# Nanobody mutations at the interface with a Prevotellaceae acyl carrier protein

The starting design was a 125-residue nanobody modelled against an acyl carrier protein from Prevotellaceae.

Target sequence: MSRQQEIAQIVLEILEEPISEKSINEIINSQNITDMGMTSLNMVMFIVELENKYDCKIDITGLCTKDMHTVAGWCKLIDKVITK

Starting nanobody: QVQLVESGGGVVQPGRSLRLSCAASGSVSSIKKVGWYRQAPGKQRELVASILIRFGYINYADSVKGRFTISRDNSKNTMYLQMNSLKPEDTAVYYCYAKAIIPDDTGDIVARDYWGQGTQVTVSS

Folding the sequences together gives this model.
Amino acid sequence: MSRQQEIAQIVLEILEEPISEKSINEIINSQNITDMGMTSLNMVMFIVELENKYDCKIDITGLCTKDMHTVAGWCKLIDKVITK
Amino acid sequence: QVQLVESGGGVVQPGRSLRLSCAASGSVSSIKKVGWYRQAPGKQRELVASILIRFGYINYADSVKGRFTISRDNSKNTMYLQMNSLKPEDTAVYYCYAKAIIPDDTGDIVARDYWGQGTQVTVSS
């Protein structure tokens, strides 16, 4: 799986239930994953899971809210943190 | 494919307990969320309890907090709902629920909802 697919799967697992059929590609192509049912709690779980999965620390205090809306934005943030 | 089979429903007096079981079969490794929903006559189906398997996060409806306990036995692919201090308001058909993440026929990865057939729980004096 690509990093985008891995992140999108975590989003798909967290989203509120029952949901209509959603796919990884719909999540990857979404312009705003927070509109798909991400609560504040779900966002915290998501961030913690990304830190565990990629063995990193994510500093959200400096994050652009635009990057937090998309899988591509999160991939960029993760690549930046794990690449020095 | 995932198949879910519930058991343990019945008729009980208020204040008594029941334990529901839900056995999962088929592509059980693809299951990412499990839970119990219920539907009372004339009402919409509502969440009772769920487990997000990856996170170990358990969610309960406010109406059952402190009385009901959801649990899983991974070795048997079975989940349970322990229902204590039952009230007439708990009378409903209880459905086992699972969300699986599986490939579709185009090679995409999709979330699919699976439901058991339901088991009747009736709480009456």
């Amino acid at each position: 799986m690509s990093r985008q697919q891995e992140i999108a799967q975590i989003v798909l697992e967290i989203l509120e239930e029952p949901i209509s059929e959603k796919s990884i590609n719909e999540i990857i192509n979404s312009q705003n994953i927070t509109d798909m049912g991400m609560t504040s709690l779900n966002m915290v779980m998501f961030i913690v899971e990304l830190e565990n999965k990629y063995d990193c620390k994510i500093d959200i205090t400096g994050l652009c809210t635009k990057d937090m809306h998309t899988v591509a934005g999160w991939c960029k943030l993760i690549d930046k943190v794990i690449t020095k | 494919q995932v198949q879910l089979v519930e058991s343990g429903g019945g008729v009980v007096q208020p204040g008594r307990s029941l334990r529901l079981s839900c056995a999962a079969s088929g592509s059980v490794s693809s299951i990412k969320k499990v839970g119990w929903y219920r539907q009372a006559p004339g009402k919409q189906r509502e969440l009772v309890a769920s487990i997000l398997i990856r996170f170990g996060y358990i969610n309960y409806a406010d109406s059952v907090k402190g009385r009901f306990t959801i649990s899983r036995d991974n070795s048997k692919n079975t989940m349970y709902l322990q229902m204590n201090s039952l009230k007439p308001e708990d009378t409903a058909v209880y459905y086992c629920y699972a969300k699986a993440i599986i490939p579709d026929d185009t090679g995409d990865i999709v979330a699919r909802d699976y439901w058991g057939q339901g088991t009747q729980v009736t709480v009456s004096s």

Residues are numbered sequentially along each chain, not by an antibody scheme. In CDR2, L52, F55 and Y57 covered a helical patch formed by target I14, L41 and M45, while R54 paired with target E13 and E49. CDR1 also reached acidic residues. CDR3 lay against target L12 and ran along target E21 to N25, bonding backbone to backbone.

All structures and binding changes were computed, and none was measured experimentally. Each round mutated the template, meaning the best design up to that point.

## Round 1: I109T and A111F

As a result of I109T and A111F, much predicted affinity was lost. Binder I109 and A111 had packed against target I24 and L12 and bonded to the backbone of I24 and K22. The variant could not be placed reliably, so crowding by phenylalanine and poorer packing by threonine remained only possibilities.

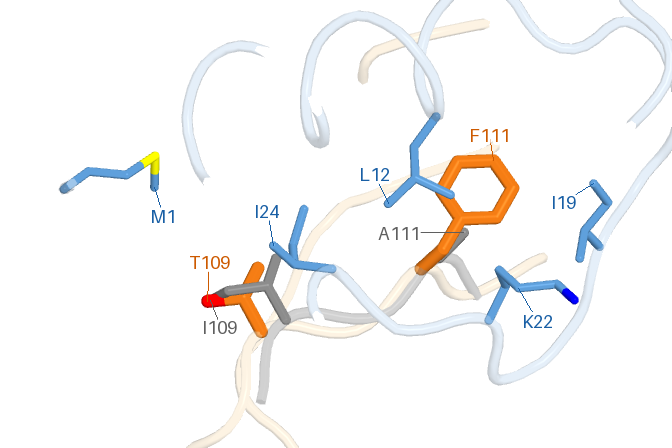
I109T and A111F near target L12, K22 and I24, with old side chains gray, new ones orange and target residues blue. Here and below, any dashes link polar atoms that lie close in one sampled model; only those that persist from model to model count as bonds in the text.

## Round 2: K32R and A111G

The K32R/A111G variant gave a predicted affinity gain and became the template. In CDR1, R32 kept lysine's packing on target E13 and added a salt bridge. G111 gave up contact with target L12 but retained the backbone bond to K22, while binder K33 lost its salt bridge to target E17. Charge pairing or a more flexible CDR3 could have helped, but the mutations were not tested separately.

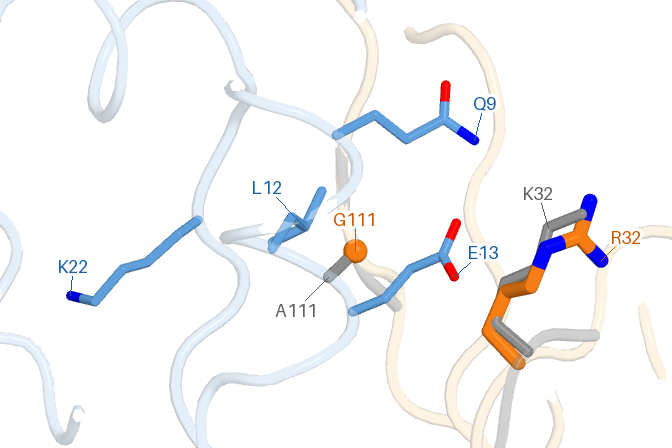
K32R and A111G near target L12, E13 and K22.

## Round 3: I101Y and D108Y

In silico, the I101Y/D108Y variant's affinity fell far below the template's. In CDR3, I101 had rested on target L12 and E13, and D108 had hydrogen-bonded to target S23 and N25. No dependable binding arrangement emerged, and either ring may have been too bulky.

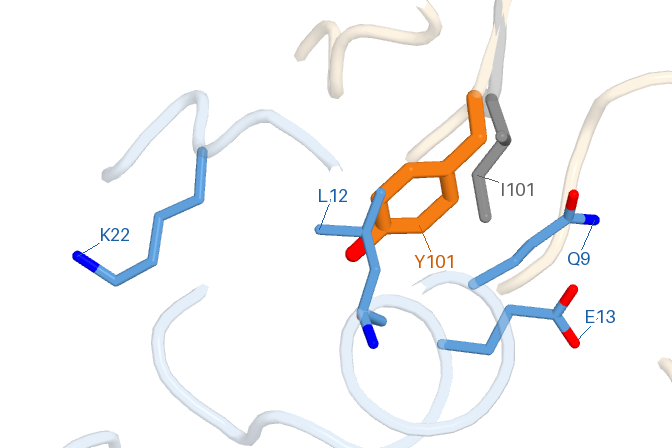
I101Y superimposed on the template's pose, near target Q9, L12 and E13.

## Round 4: K99R

With K99R, predicted affinity rose, and the mutation was carried forward. In the template, binder K99 only grazed target E17 and S20. Arginine hydrogen-bonded to the backbone of target L12, E13, L15 and E17 and packed against L15 and I19. Its longer side chain probably filled this junction of helix and loop better.

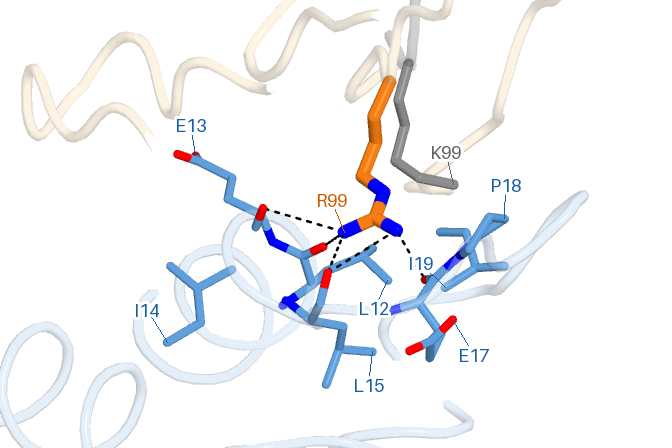
K99R beside target L12, E13, L15, E17 and I19.

## Round 5: I101D and V110I

The I101D/V110I variant showed a large predicted affinity loss. Binder D101 traded isoleucine's packing on target Q9, L12 and E13 for a hydrogen bond to Q9, and brought a negative charge close to E13. I110 only brushed the target strand, where valine had packed on S23. Repulsion was a plausible cause, though its effect was not isolated.

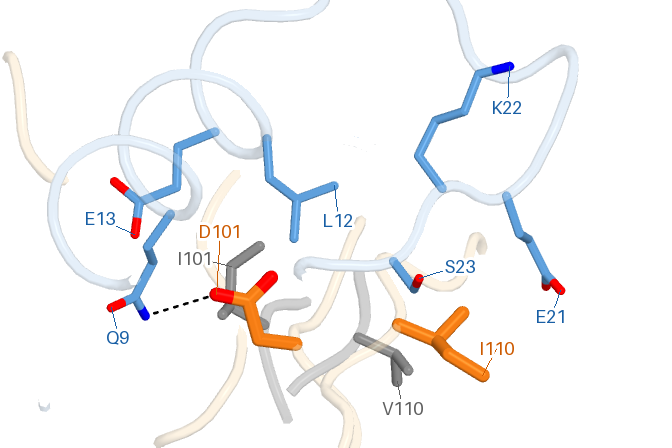
I101D and V110I near target Q9, L12, E13 and S23.

## Round 6: R32L and L52M

The modelled affinity of R32L/L52M declined relative to the template. Binder L32 touched target Q9, L12 and E13 but could not form arginine's salt bridge. M52 extended leucine's contact with target M45 to E13 and I14, while binder R54 separated from target E49. The added packing apparently did not offset the lost charge pairs.

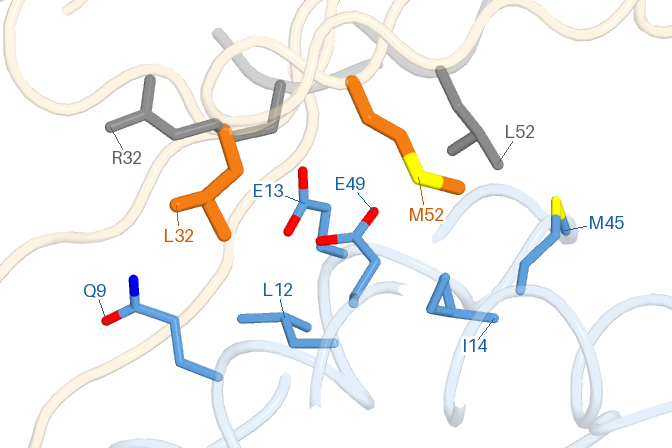
R32L and L52M near target L12, E13, I14 and M45.

## Round 7: R99Y

As a result of R99Y, predicted affinity was essentially neither gained nor lost, and R99 was retained. Tyrosine packed on target L12 but made none of arginine's hydrogen bonds to the target backbone. Those bonds thus appeared replaceable, perhaps by the ring's packing and by new contacts from binder K33 to target L12 and E13.

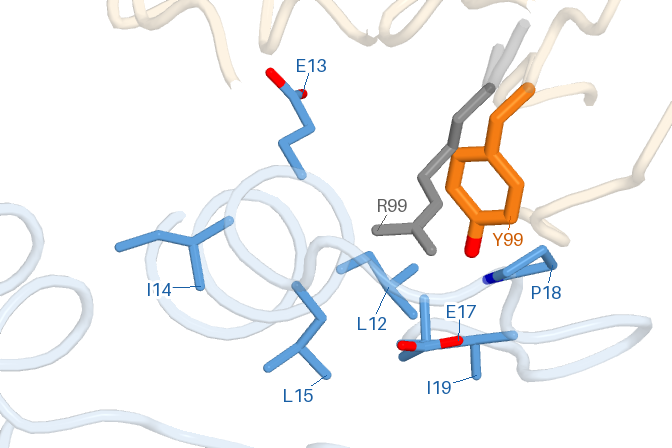
R99Y beside target L12, E13, L15 and E17.

## Round 8: L52A

L52A produced a steep predicted affinity loss. Binder L52 had packed against target M45, and the alanine variant had no trustworthy pose. Shortening the side chain probably left a gap in CDR2's hydrophobic contact.

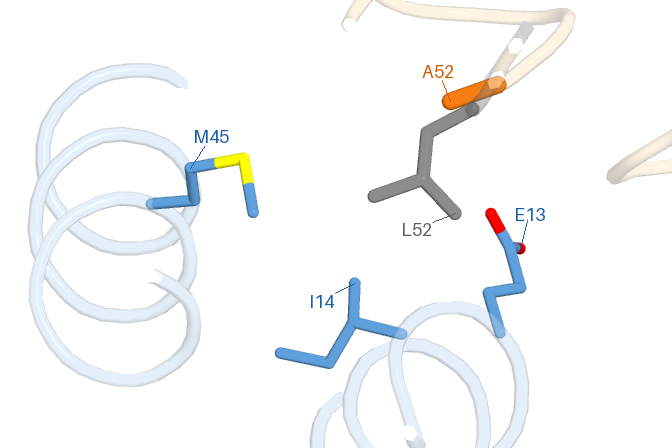
L52A superimposed on the template's pose, near target E13, I14 and M45.

## Round 9: R32Y and G111I

In silico, the affinity of R32Y/G111I dropped far below the template's. Binder Y32 packed on target L12 and E13 without arginine's salt bridge. I111 kept the backbone bond to target K22 and added contact with L12, but binder K33 and Y37 lost their contacts with the target loop. The bulkier residues may have displaced the nanobody.

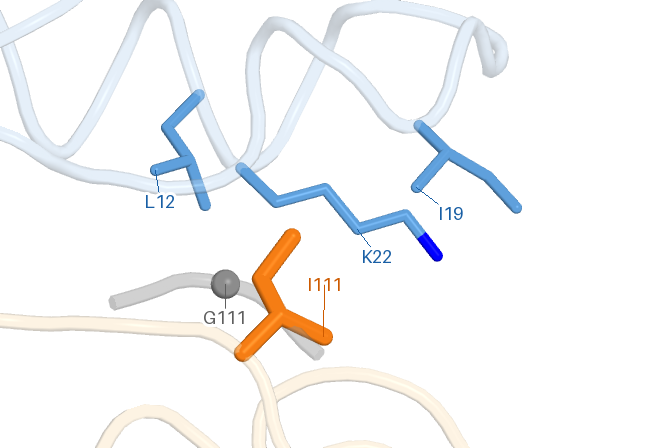
G111I near target L12, I19 and K22.

## Round 10: R54L

With R54L, predicted affinity decreased. Binder R54 had formed salt bridges with target E13 and E49, whereas leucine scarcely reached E13. This single mutation suggested that the acidic rim of the hydrophobic patch favored a positive partner.

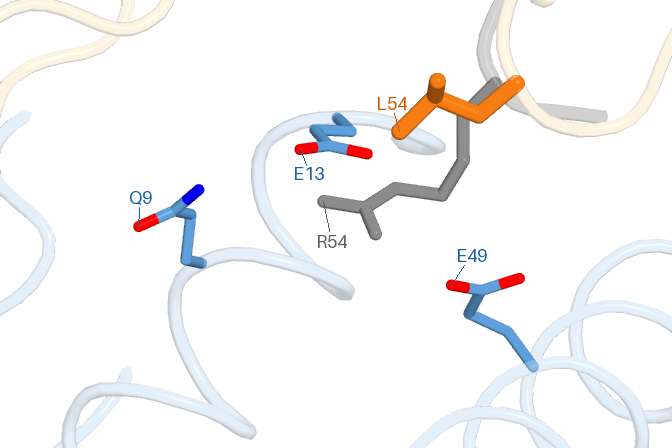
R54L near target E13 and E49.

## Round 11: D108E and V110W

The D108E/V110W variant yielded a predicted affinity gain and became the template. Binder E108 preserved the hydrogen bonds to target S23 and N25 and added packing on S23. W110 spanned target E21, K22 and S23, where valine had packed only on S23. Broader coverage of the strand probably outweighed the loss of binder R32's salt bridge, although neither mutation could be credited alone.

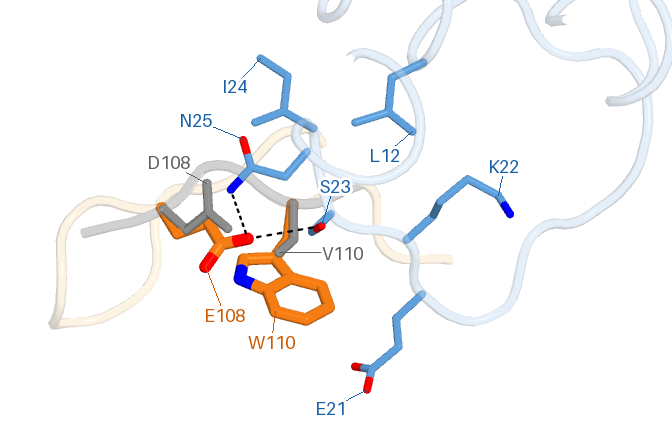
D108E and V110W along target E21, K22, S23 and N25.

## Round 12: I109M and D113E

The computed affinity of I109M/D113E fell below the template's. Binder M109 reproduced isoleucine's packing and backbone bond with target I24. At the end of CDR3, E113 still contacted target P18 and I19 but lost aspartate's packing and hydrogen bonds with S20. A poorer fit to this loop was the likelier, though unproven, cause.

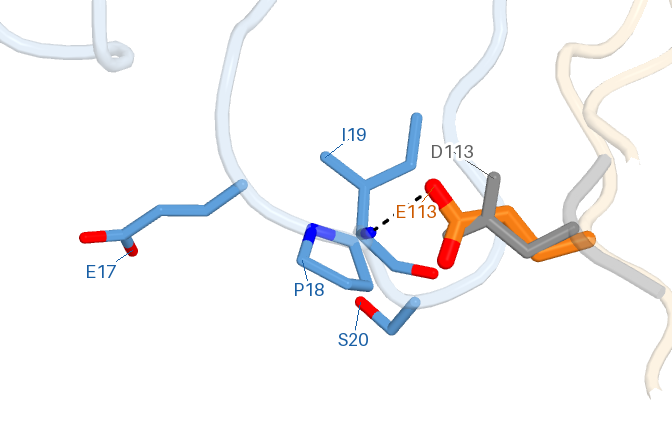
D113E beside target P18, I19 and S20.

## Round 13: Y57F and R99H

As a result of Y57F and R99H, predicted affinity fell sharply. Binder F57 kept contact with target M45 but lost L41. H99 bonded only to the backbone of target L12 and lacked arginine's packing on L15 and I19. Since tyrosine had been tolerated at position 99, lost hydrogen bonds alone seemed an insufficient explanation, and reduced packing at either site may have mattered.

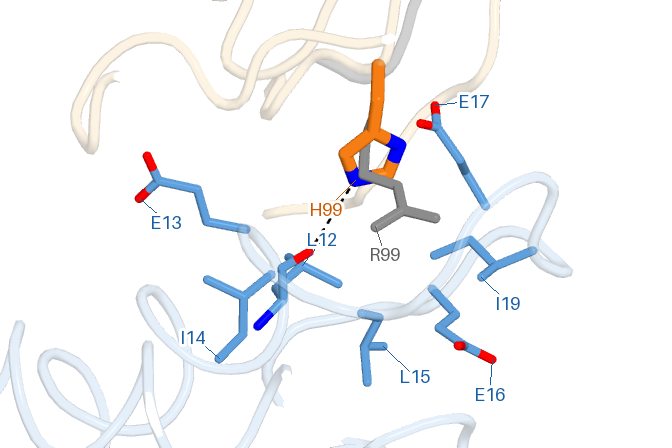
R99H near target L12, L15 and I19.

## Round 14: R99Y and D113I

R99Y with D113I gave a predicted affinity loss. Binder Y99 packed on target L12 and I19 and, of arginine's backbone partners, kept only L12. I113 packed on target I19 to E21 but lost aspartate's hydrogen bonds to I19 and S20. The neutral result for R99Y alone pointed toward D113I, although that result came from an earlier template.

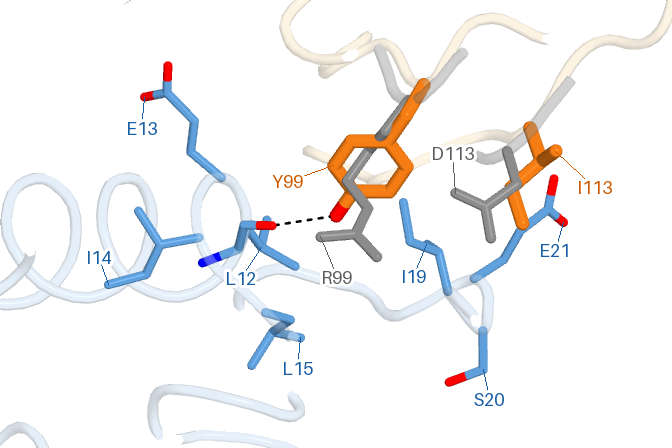
R99Y and D113I near target L12, I19, S20 and E21.

## Round 15: F55P and D113N

In silico, the F55P/D113N variant's affinity was far lower than the template's. Binder F55 had covered target E13, I14, M45 and E49, whereas proline made only marginal contact with E49. N113 kept a bond to the backbone of target I19 but shifted from S20 to E21. Both changes could have contributed, and proline may also have distorted CDR2.

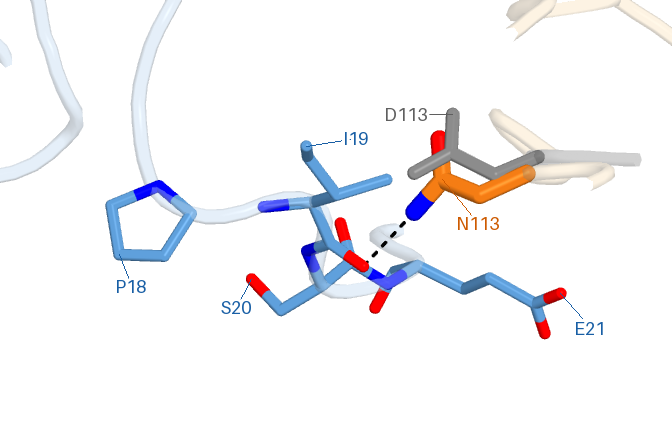
D113N near target I19, S20 and E21.

## Round 16: F55Q and D113S

With F55Q and D113S, predicted affinity dropped steeply. Binder Q55 hydrogen-bonded to target E49 but left I14 and M45 without the ring's packing. S113 hardly reached target P18 and I19 and made none of aspartate's hydrogen bonds. The new polar contact apparently could not compensate for these losses.

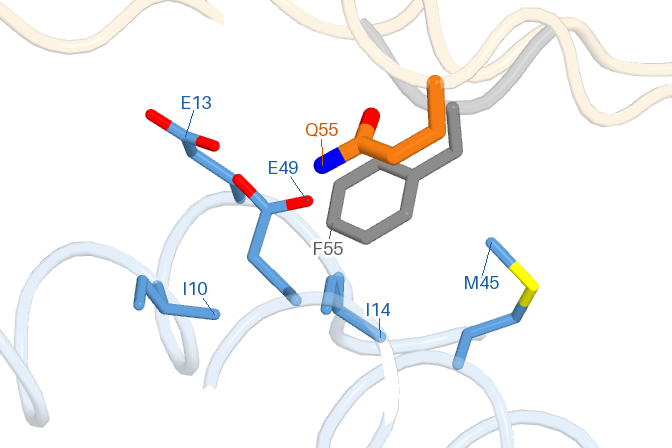
F55Q near target I14, M45 and E49.

## Final design

The best design came from round 11 and carried K32R, K99R, D108E, V110W and A111G. Its interface was modelled with confidence, and its predicted affinity was far above that of the starting design.

Final nanobody: QVQLVESGGGVVQPGRSLRLSCAASGSVSSIRKVGWYRQAPGKQRELVASILIRFGYINYADSVKGRFTISRDNSKNTMYLQMNSLKPEDTAVYYCYARAIIPDDTGEIWGRDYWGQGTQVTVSS

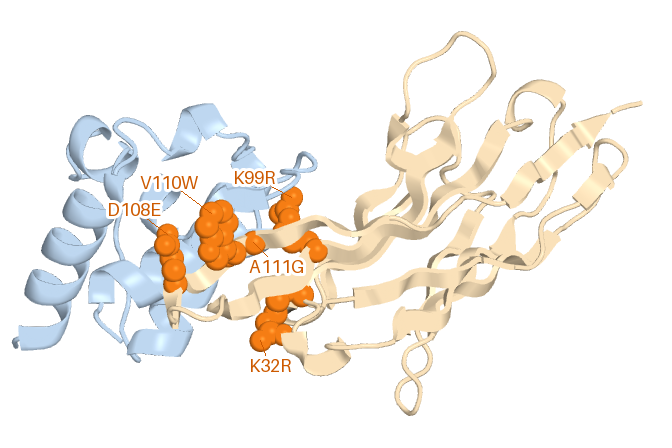
The final complex, with the target pale blue, the binder pale orange and side chains that differ from the start as orange spheres.

## What the predictions favor

On the helical patch of target I14, L41 and M45, the predictions favored substantial hydrophobic side chains, supplied by binder L52, F55 and Y57. Positive residues suited the acidic rim, most clearly binder R54 between target E13 and E49 and less certainly R32. Binder position 99 favored a large side chain, with arginine ahead of lysine and tyrosine comparable to arginine.

Along the target's loop and strand, the preferred CDR3 kept I109 and a small residue at 111 for backbone pairing. It combined these with E108 for hydrogen bonds to target S23 and N25, W110 for broad packing, and D113 against the backbone of target I19 and S20.

The clearest changes to avoid were shortening binder L52 and removing R54's charge. On the weaker evidence of paired mutations, the predictions also disfavored bulk at binder position 111, an acid or aromatic ring at 101, and replacement of F55 or D113.